Antibody Fv design against a bacterial MerR family transcriptional regulator

Target sequence, possibly one domain of the protein: MKINEVSLQFKISQDTLRYYEKIGLLGPILKDKCGNRDYRDKDIQRLKFLKCMREAGLSIHVLQEYIALYNQGDKTREERRNLLISQRDHFIEKKACIQKSIEQLNHKIENDEELLNKHI

Starting Fv sequences: VH: QVQLVQSGAEVKKPGASVKVSCKASGYTDTGYGISWVRQAPGQGLEWMGWIIAVLRETSYNQKLQGRVTMTTDTSTSTAYMELRSLRSDDTAVYYCAREPPGLVLPSGYWGQGTLVTVSS VL: DIVMTQSPDSLAVSLGERATINCKSSQSSGSSSSSSHSVTWYQQKPGQPPKLLIYWNSKRASGVPDRFSGSGSGTDFTLTISSLQAEDVAVYYCQSIYYDVPTFGQGTKLEIK

Co-folded model of the target and the binder:
Amino acid sequence: MKINEVSLQFKISQDTLRYYEKIGLLGPILKDKCGNRDYRDKDIQRLKFLKCMREAGLSIHVLQEYIALYNQGDKTREERRNLLISQRDHFIEKKACIQKSIEQLNHKIENDEELLNKHI
Amino acid sequence: QVQLVQSGAEVKKPGASVKVSCKASGYTDTGYGISWVRQAPGQGLEWMGWIIAVLRETSYNQKLQGRVTMTTDTSTSTAYMELRSLRSDDTAVYYCAREPPGLVLPSGYWGQGTLVTVSS
Amino acid sequence: DIVMTQSPDSLAVSLGERATINCKSSQSSGSSSSSSHSVTWYQQKPGQPPKLLIYWNSKRASGVPDRFSGSGSGTDFTLTISSLQAEDVAVYYCQSIYYDVPTFGQGTKLEIK
């Protein structure tokens, strides 16, 4: 697939695709005889993975480190697993903080003629 | 080699705003992220935020939330950081910093710094 | 928020000796024993901007001498200077970059004894 076709299919700008190659999230993309980028099936699978992880909320720099580890082969499998666990645990912590805030506001809303009348 | 040149020192009163510029020279690569870091006199480093223009992505230190805006002008290779509602404890040297080629955070190239003094 | 704590706050080491600077991230609230951080190290001399030394815990930045090395995992990280030289007198900062807010340690001042 050509870069314009990939850009339309994944809804990722051509500049972003070139940036992903530059920072190593995509491997070197092969170029055809005219010098145009030609995305192969492995590149498409990598892009599906990257899009999935970005939608899950992982930052670009975390993904850069994950892919760098992945490219070193199976010896880094446990490190990659631990990276993903740490990201999940961070999201669990954030969820708990938001939940506490919701509960505090619910309590204030339900019980609080006095708060709503308070001069502050 | 990339060089970052910042705007000159500024003296401001509490409640004012300041906008520091950071012009990149060297290679024309505009896809990298720009971080802003400040350092109060005799103190350590404080990360303020970063912007990756190609991703349309910004992130700000929540301790500064509502007071900071980071922008770029790719036609002039210039990044801007604006800090509003200045307080005396905003007195610091303000640095812009750019990623080295192929990395996302860490900051490999640094501007010379801009002293902003906030006094009544 | 993650807090990065460096130790010691200041350190005096003789020329040619080993200097060791520690950096510890605050406890993750997660229950996993396999917590992971990515730590970056910077050197800052008086009147100068910081200089990148180490990224991804242990990778030396371009142009950084071999005497600088980084190590660590989980929440505990170390910068080592294997043979201190006069030009290494500076303040050293660790930084966590993994989570929402990149966070610097408070700095460690390194001096010649």

The site was helical. One end presented Thr16, Tyr19, Lys22, Ile23, Arg54 and Ile60, the middle held His61, Gln64 and Glu65, and a largely polar stretch ran from Asn82 to Lys94. Binder residues carry H: (heavy chain) or L: (light chain), target residues have no prefix, and numbering is sequential along each chain. All structures and binding effects here were computed, and none should be taken as an experimental result. The starting Fv served as the first lead.

Candidate 1 carried H:D29Y/L:G30P. H:Asp29 had formed a salt bridge with Lys22, while L:Gly30 had no steady contact. Applied to this binder, the swaps were predicted to be detrimental to binding. The tyrosine made no lasting contact, and the proline only grazed Asn82 and Ser86. The pose shifted, and H:Val104 lost its hold on Ile23, Ile60 and the hydrogen bond to Gln64. Either the missing charge or a stiffer light-chain loop could have been responsible.

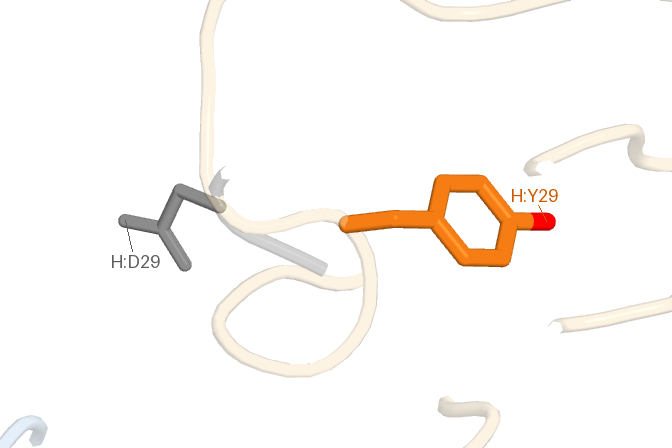
H:D29Y with the old binder overlaid on the new pose, the old side chain gray and the new orange, and no target residue (blue in other close-ups) near enough to draw. Only one of the repeated predictions is pictured each time, with dashes for its possible hydrogen bonds; some don't hold up in repeat predictions, and the text doesn't count them.

Candidate 2 carried H:G31S/L:S29Y. H:Gly31 had brushed Tyr19, and L:Ser29 had brushed Glu93. The variant was expected to keep the affinity of the current lead, and was not adopted. H:Ser31 hydrogen-bonded to Lys22, while L:Tyr29 remained at the fringe of Glu93. An exposed hydrogen bond competes with water, which may explain the lack of gain.

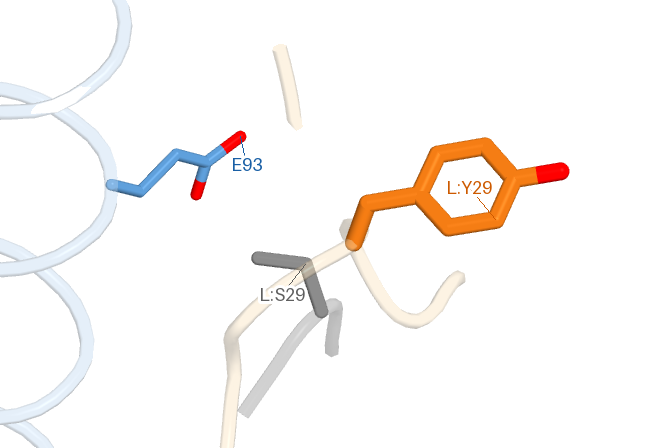
L:S29Y with target Glu93.

Candidate 3 carried H:V104L/L:Y99R. H:Val104 had packed against Ile23, Ile60, His61 and Gln64, with a backbone hydrogen bond to Gln64; L:Tyr99 had rested on His90. The predicted verdict for binding was impairment. Leucine barely reached Gln64. Arginine kept the His90 packing and paired with Glu93, but the L:Asp100 salt bridge to Lys94 disappeared. The compact, beta-branched valine probably fitted its niche better, although neither swap was tested alone.

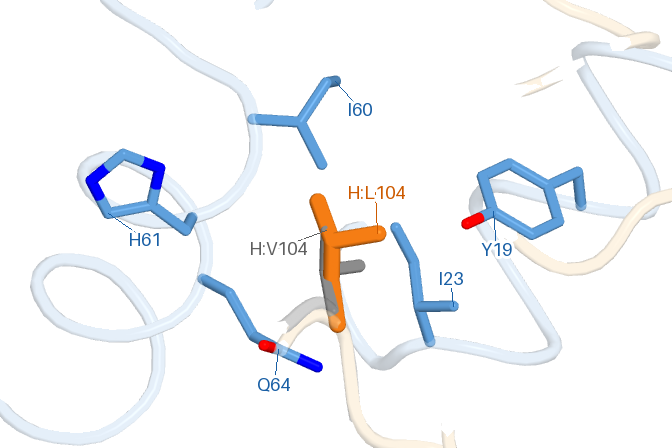
H:V104L with target Tyr19, Ile23, Ile60, His61 and Gln64.

Candidate 4 carried L:S29H/L:Y99H, replacing the serine at the edge of Glu93 and the tyrosine on His90. Engagement with the target was modelled as preserved, and the lead stayed. L:His29 hardly met Glu93, and L:His99 packed on Gln87 and His90, so a smaller ring seemed adequate there. L:Asp100 traded its Lys94 salt bridge for a hydrogen bond to Ser59.

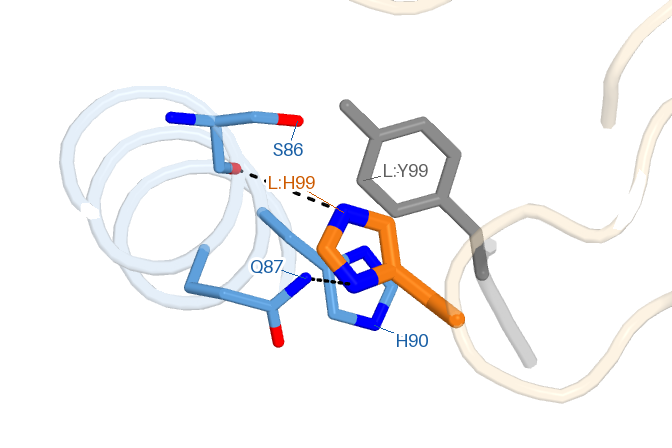
L:Y99H with target Ser86, Gln87 and His90.

Candidate 5 carried H:Y32I/H:L55N. H:Tyr32 had lain against Lys22, and H:Leu55 against Thr16, Tyr19 and Ile60. The prediction made this pair a heavy loser for binding. Isoleucine only skimmed Tyr19, and asparagine only skimmed Thr16. A polar amide is a poor substitute for leucine on a largely hydrophobic patch, a likely cause alongside the lost aromatic packing on Lys22.

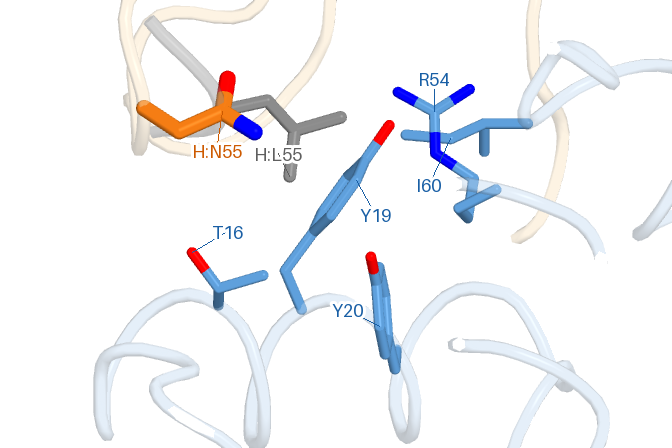
H:L55N with target Thr16, Tyr19, Tyr20, Arg54 and Ile60.

Candidate 6 carried H:L55F/L:W56Y. H:Leu55 had covered Thr16, Tyr19 and Ile60, while L:Trp56 had spanned Gln64, Glu65 and Ala68. These swaps were predicted to be severely detrimental to binding. No reliable pose emerged, so new contacts could not be read. Phenylalanine may have been too bulky for the leucine's place, or tyrosine too small to replace the indole.

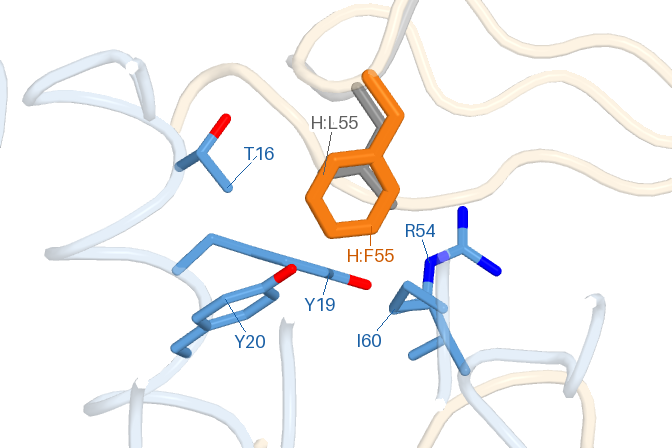
H:L55F with target Thr16, Tyr19, Tyr20, Arg54 and Ile60.

Candidate 7 carried H:G31D/H:L103G. The old residues had made only glancing contact, H:Gly31 with Tyr19 and H:Leu103 with Gln64. The variant was expected to match the current lead in affinity, and was set aside. H:Asp31 formed a salt bridge with Lys22, and H:Gly103 took over the backbone hydrogen bond to Gln64 from H:Gly102. H:Val104 came away from Ile23 and Ile60, so gains and losses may have cancelled.

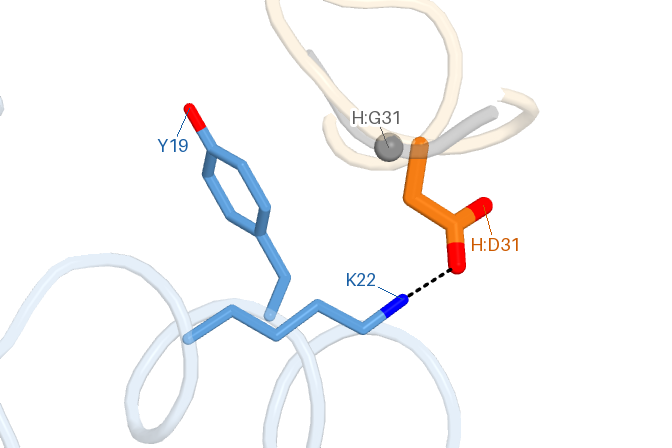
H:G31D with target Tyr19 and Lys22.

Candidate 8 carried L:I97W/L:Y99I. L:Ile97 had hydrogen-bonded to His61 through its backbone, and L:Tyr99 had packed on His90. The computed verdict was no change in binding, leaving the lead in place. Tryptophan packed on His61 instead of hydrogen-bonding, and isoleucine kept the His90 contact, suggesting that position 99 did not need a ring.

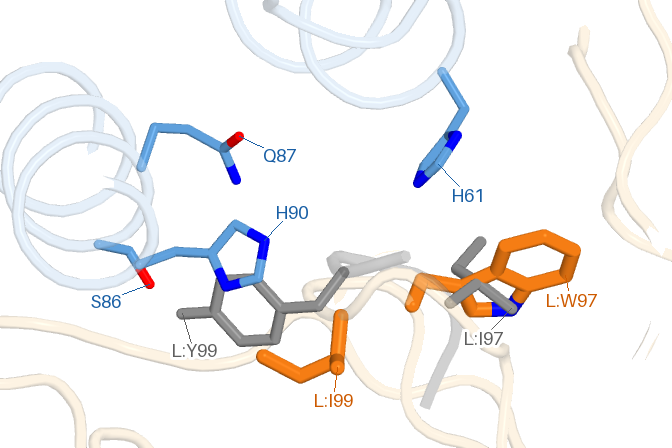
L:I97W/L:Y99I with target His61, Ser86, Gln87 and His90.

Candidate 9 carried H:E99K/L:S38N. H:Glu99 had just reached Tyr19, and L:Ser38 had hydrogen-bonded to Glu65. If these swaps were made, predicted engagement was greatly impaired. The complex could not be placed with confidence. Reversing the charge may have disturbed the heavy-chain loop, or the larger asparagine may have crowded Glu65.

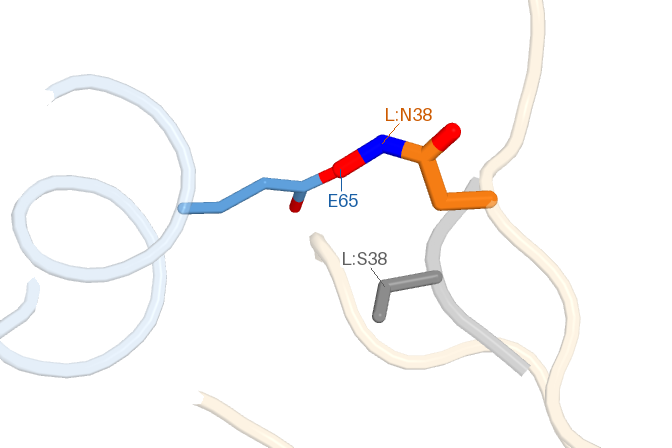
L:S38N with target Glu65.

Candidate 10 carried H:E99D/L:S34P. H:Glu99 had been marginal at Tyr19, as had L:Ser34 at Asn82 and Ile85. The pair came out as a predicted winner for binding and became the current lead. Aspartate had no steady target contact and proline merely brushed Ser86, so the contacts did not explain the gain. Proline may have steadied its loop, but the credit could not be divided.

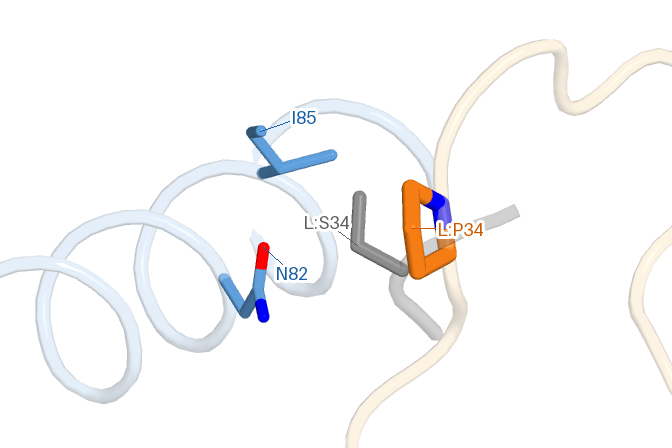
L:S34P with target Asn82 and Ile85.

Candidate 11 carried L:S36V/L:Y98E. L:Ser36 had packed on Asn82 and made a backbone hydrogen bond to Ser86. L:Tyr98 had packed on Glu65 and Leu83, with a backbone hydrogen bond to Gln87. Applied to the new lead, the swaps were predicted to be neutral for binding, and were not kept. Valine only grazed Ser86, while glutamate retained the Gln87 bond but put a like charge near Glu65. H:Trp50 replaced H:Leu105 against His61. The contacts did not show why these losses were tolerated.

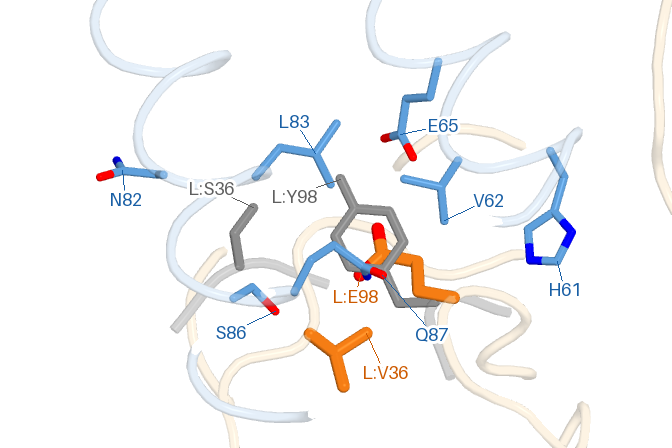
L:S36V/L:Y98E with target His61, Val62, Glu65, Asn82, Leu83, Ser86 and Gln87.

Candidate 12 carried H:G102M/L:Y99F. H:Gly102 had made a backbone hydrogen bond to Gln64, and L:Tyr99 had leaned on His90. The variant was expected to lose affinity. Methionine made only faint contact with His61 and Gln64, and L:Ile97 lost its hydrogen bond to His61. Phenylalanine still packed on His90, making the loss of glycine's flexibility the likelier cause.

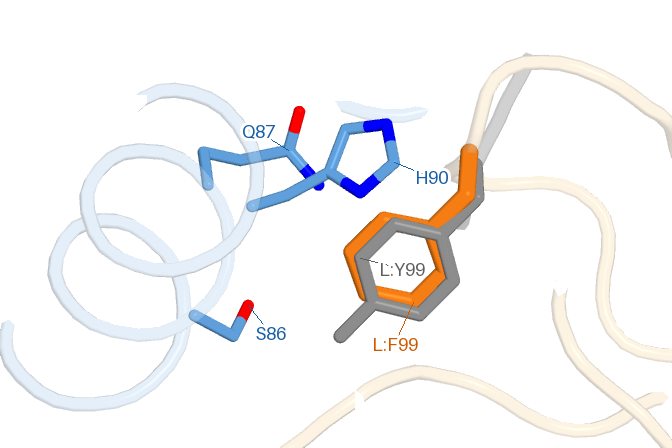
L:Y99F with target Ser86, Gln87 and His90.

Candidate 13 carried L:S32G/L:I97T. L:Ser32 had no steady contact, while L:Ile97 had both packed on His61 and hydrogen-bonded to it through the backbone. The predicted verdict was improvement, and this became the current lead. Glycine stayed clear of the target, and threonine kept the hydrogen bond without the packing. No new contact accounted for the gain; a smaller, polar residue beside His61 or a freer loop may have helped.

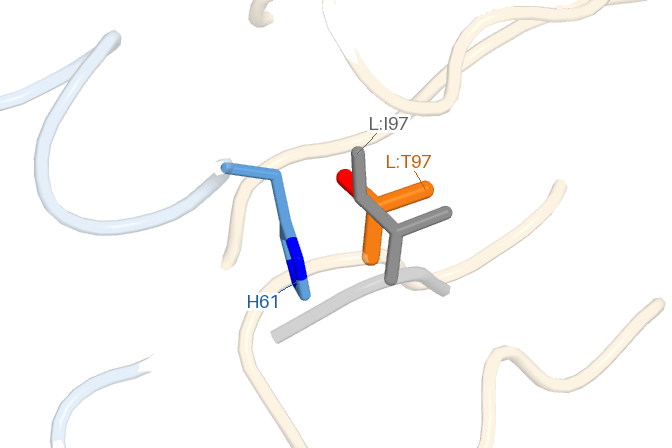
L:I97T with target His61.

Candidate 14 carried L:H37L/L:T97I. L:His37 had no lasting target contact, and L:Thr97 had held the backbone bond to His61. With these swaps, modelled engagement was impaired. Leucine also stayed off the target, and the restored isoleucine packed on His61 without the hydrogen bond. The bonds from L:Ser38 to Glu65 and L:Tyr98 to Gln87 vanished too. This was consistent with a preference for threonine, though L:H37L could have unsettled its neighbour L:Ser38.

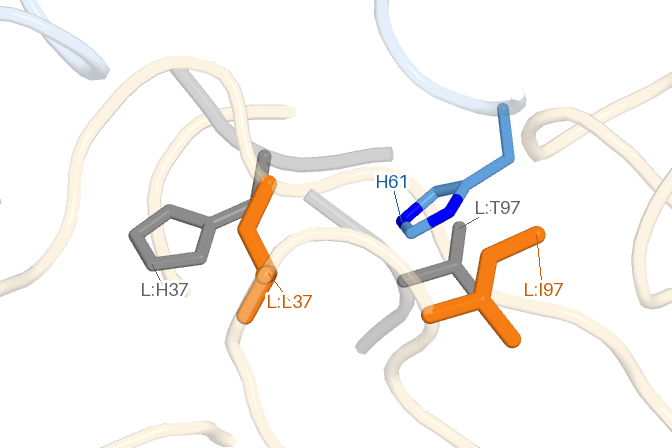
L:H37L/L:T97I with target His61.

The best design overall was candidate 13, which carried H:E99D/L:S32G/L:S34P/L:I97T and was predicted to bind better than the start, with moderate confidence in its interface.

Final Fv sequences: VH: QVQLVQSGAEVKKPGASVKVSCKASGYTDTGYGISWVRQAPGQGLEWMGWIIAVLRETSYNQKLQGRVTMTTDTSTSTAYMELRSLRSDDTAVYYCARDPPGLVLPSGYWGQGTLVTVSS VL: DIVMTQSPDSLAVSLGERATINCKSSQSSGSGSPSSHSVTWYQQKPGQPPKLLIYWNSKRASGVPDRFSGSGSGTDFTLTISSLQAEDVAVYYCQSTYYDVPTFGQGTKLEIK

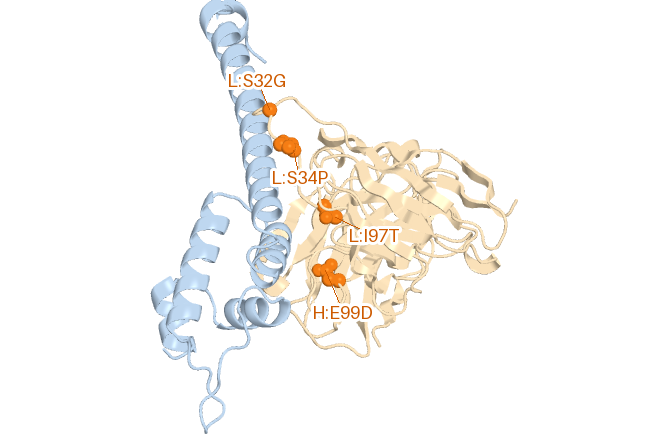
The final complex, with the target pale blue, the binder pale orange and side chains that differ from the start as orange spheres.

The predictions favored an aliphatic cluster of H:Ile52, H:Val54 and H:Leu55 around Tyr19, and compact H:Val104 against Ile23, Ile60, His61 and Gln64. In the middle they favored H:Gly102 for its backbone bond to Gln64, broad L:Trp56 over Gln64 to Ala68, small L:Ser38 at Glu65 and L:Thr97 at His61. Acidic H:Glu57 and L:Asp100 paired with Arg54 and Lys94. L:Tyr98 and L:Tyr99 added packing but appeared replaceable, and extra bonds to Lys22 brought no net gain.

Because every swap had a partner, the cautions are inferences. The predictions argued most strongly against designs with a polar or aromatic residue at H:55, lysine at H:99, or replacements for H:Tyr32, L:Ser38 or L:Trp56, and also against added bulk at H:102 or H:104. They favored keeping that core intact while making small changes around it.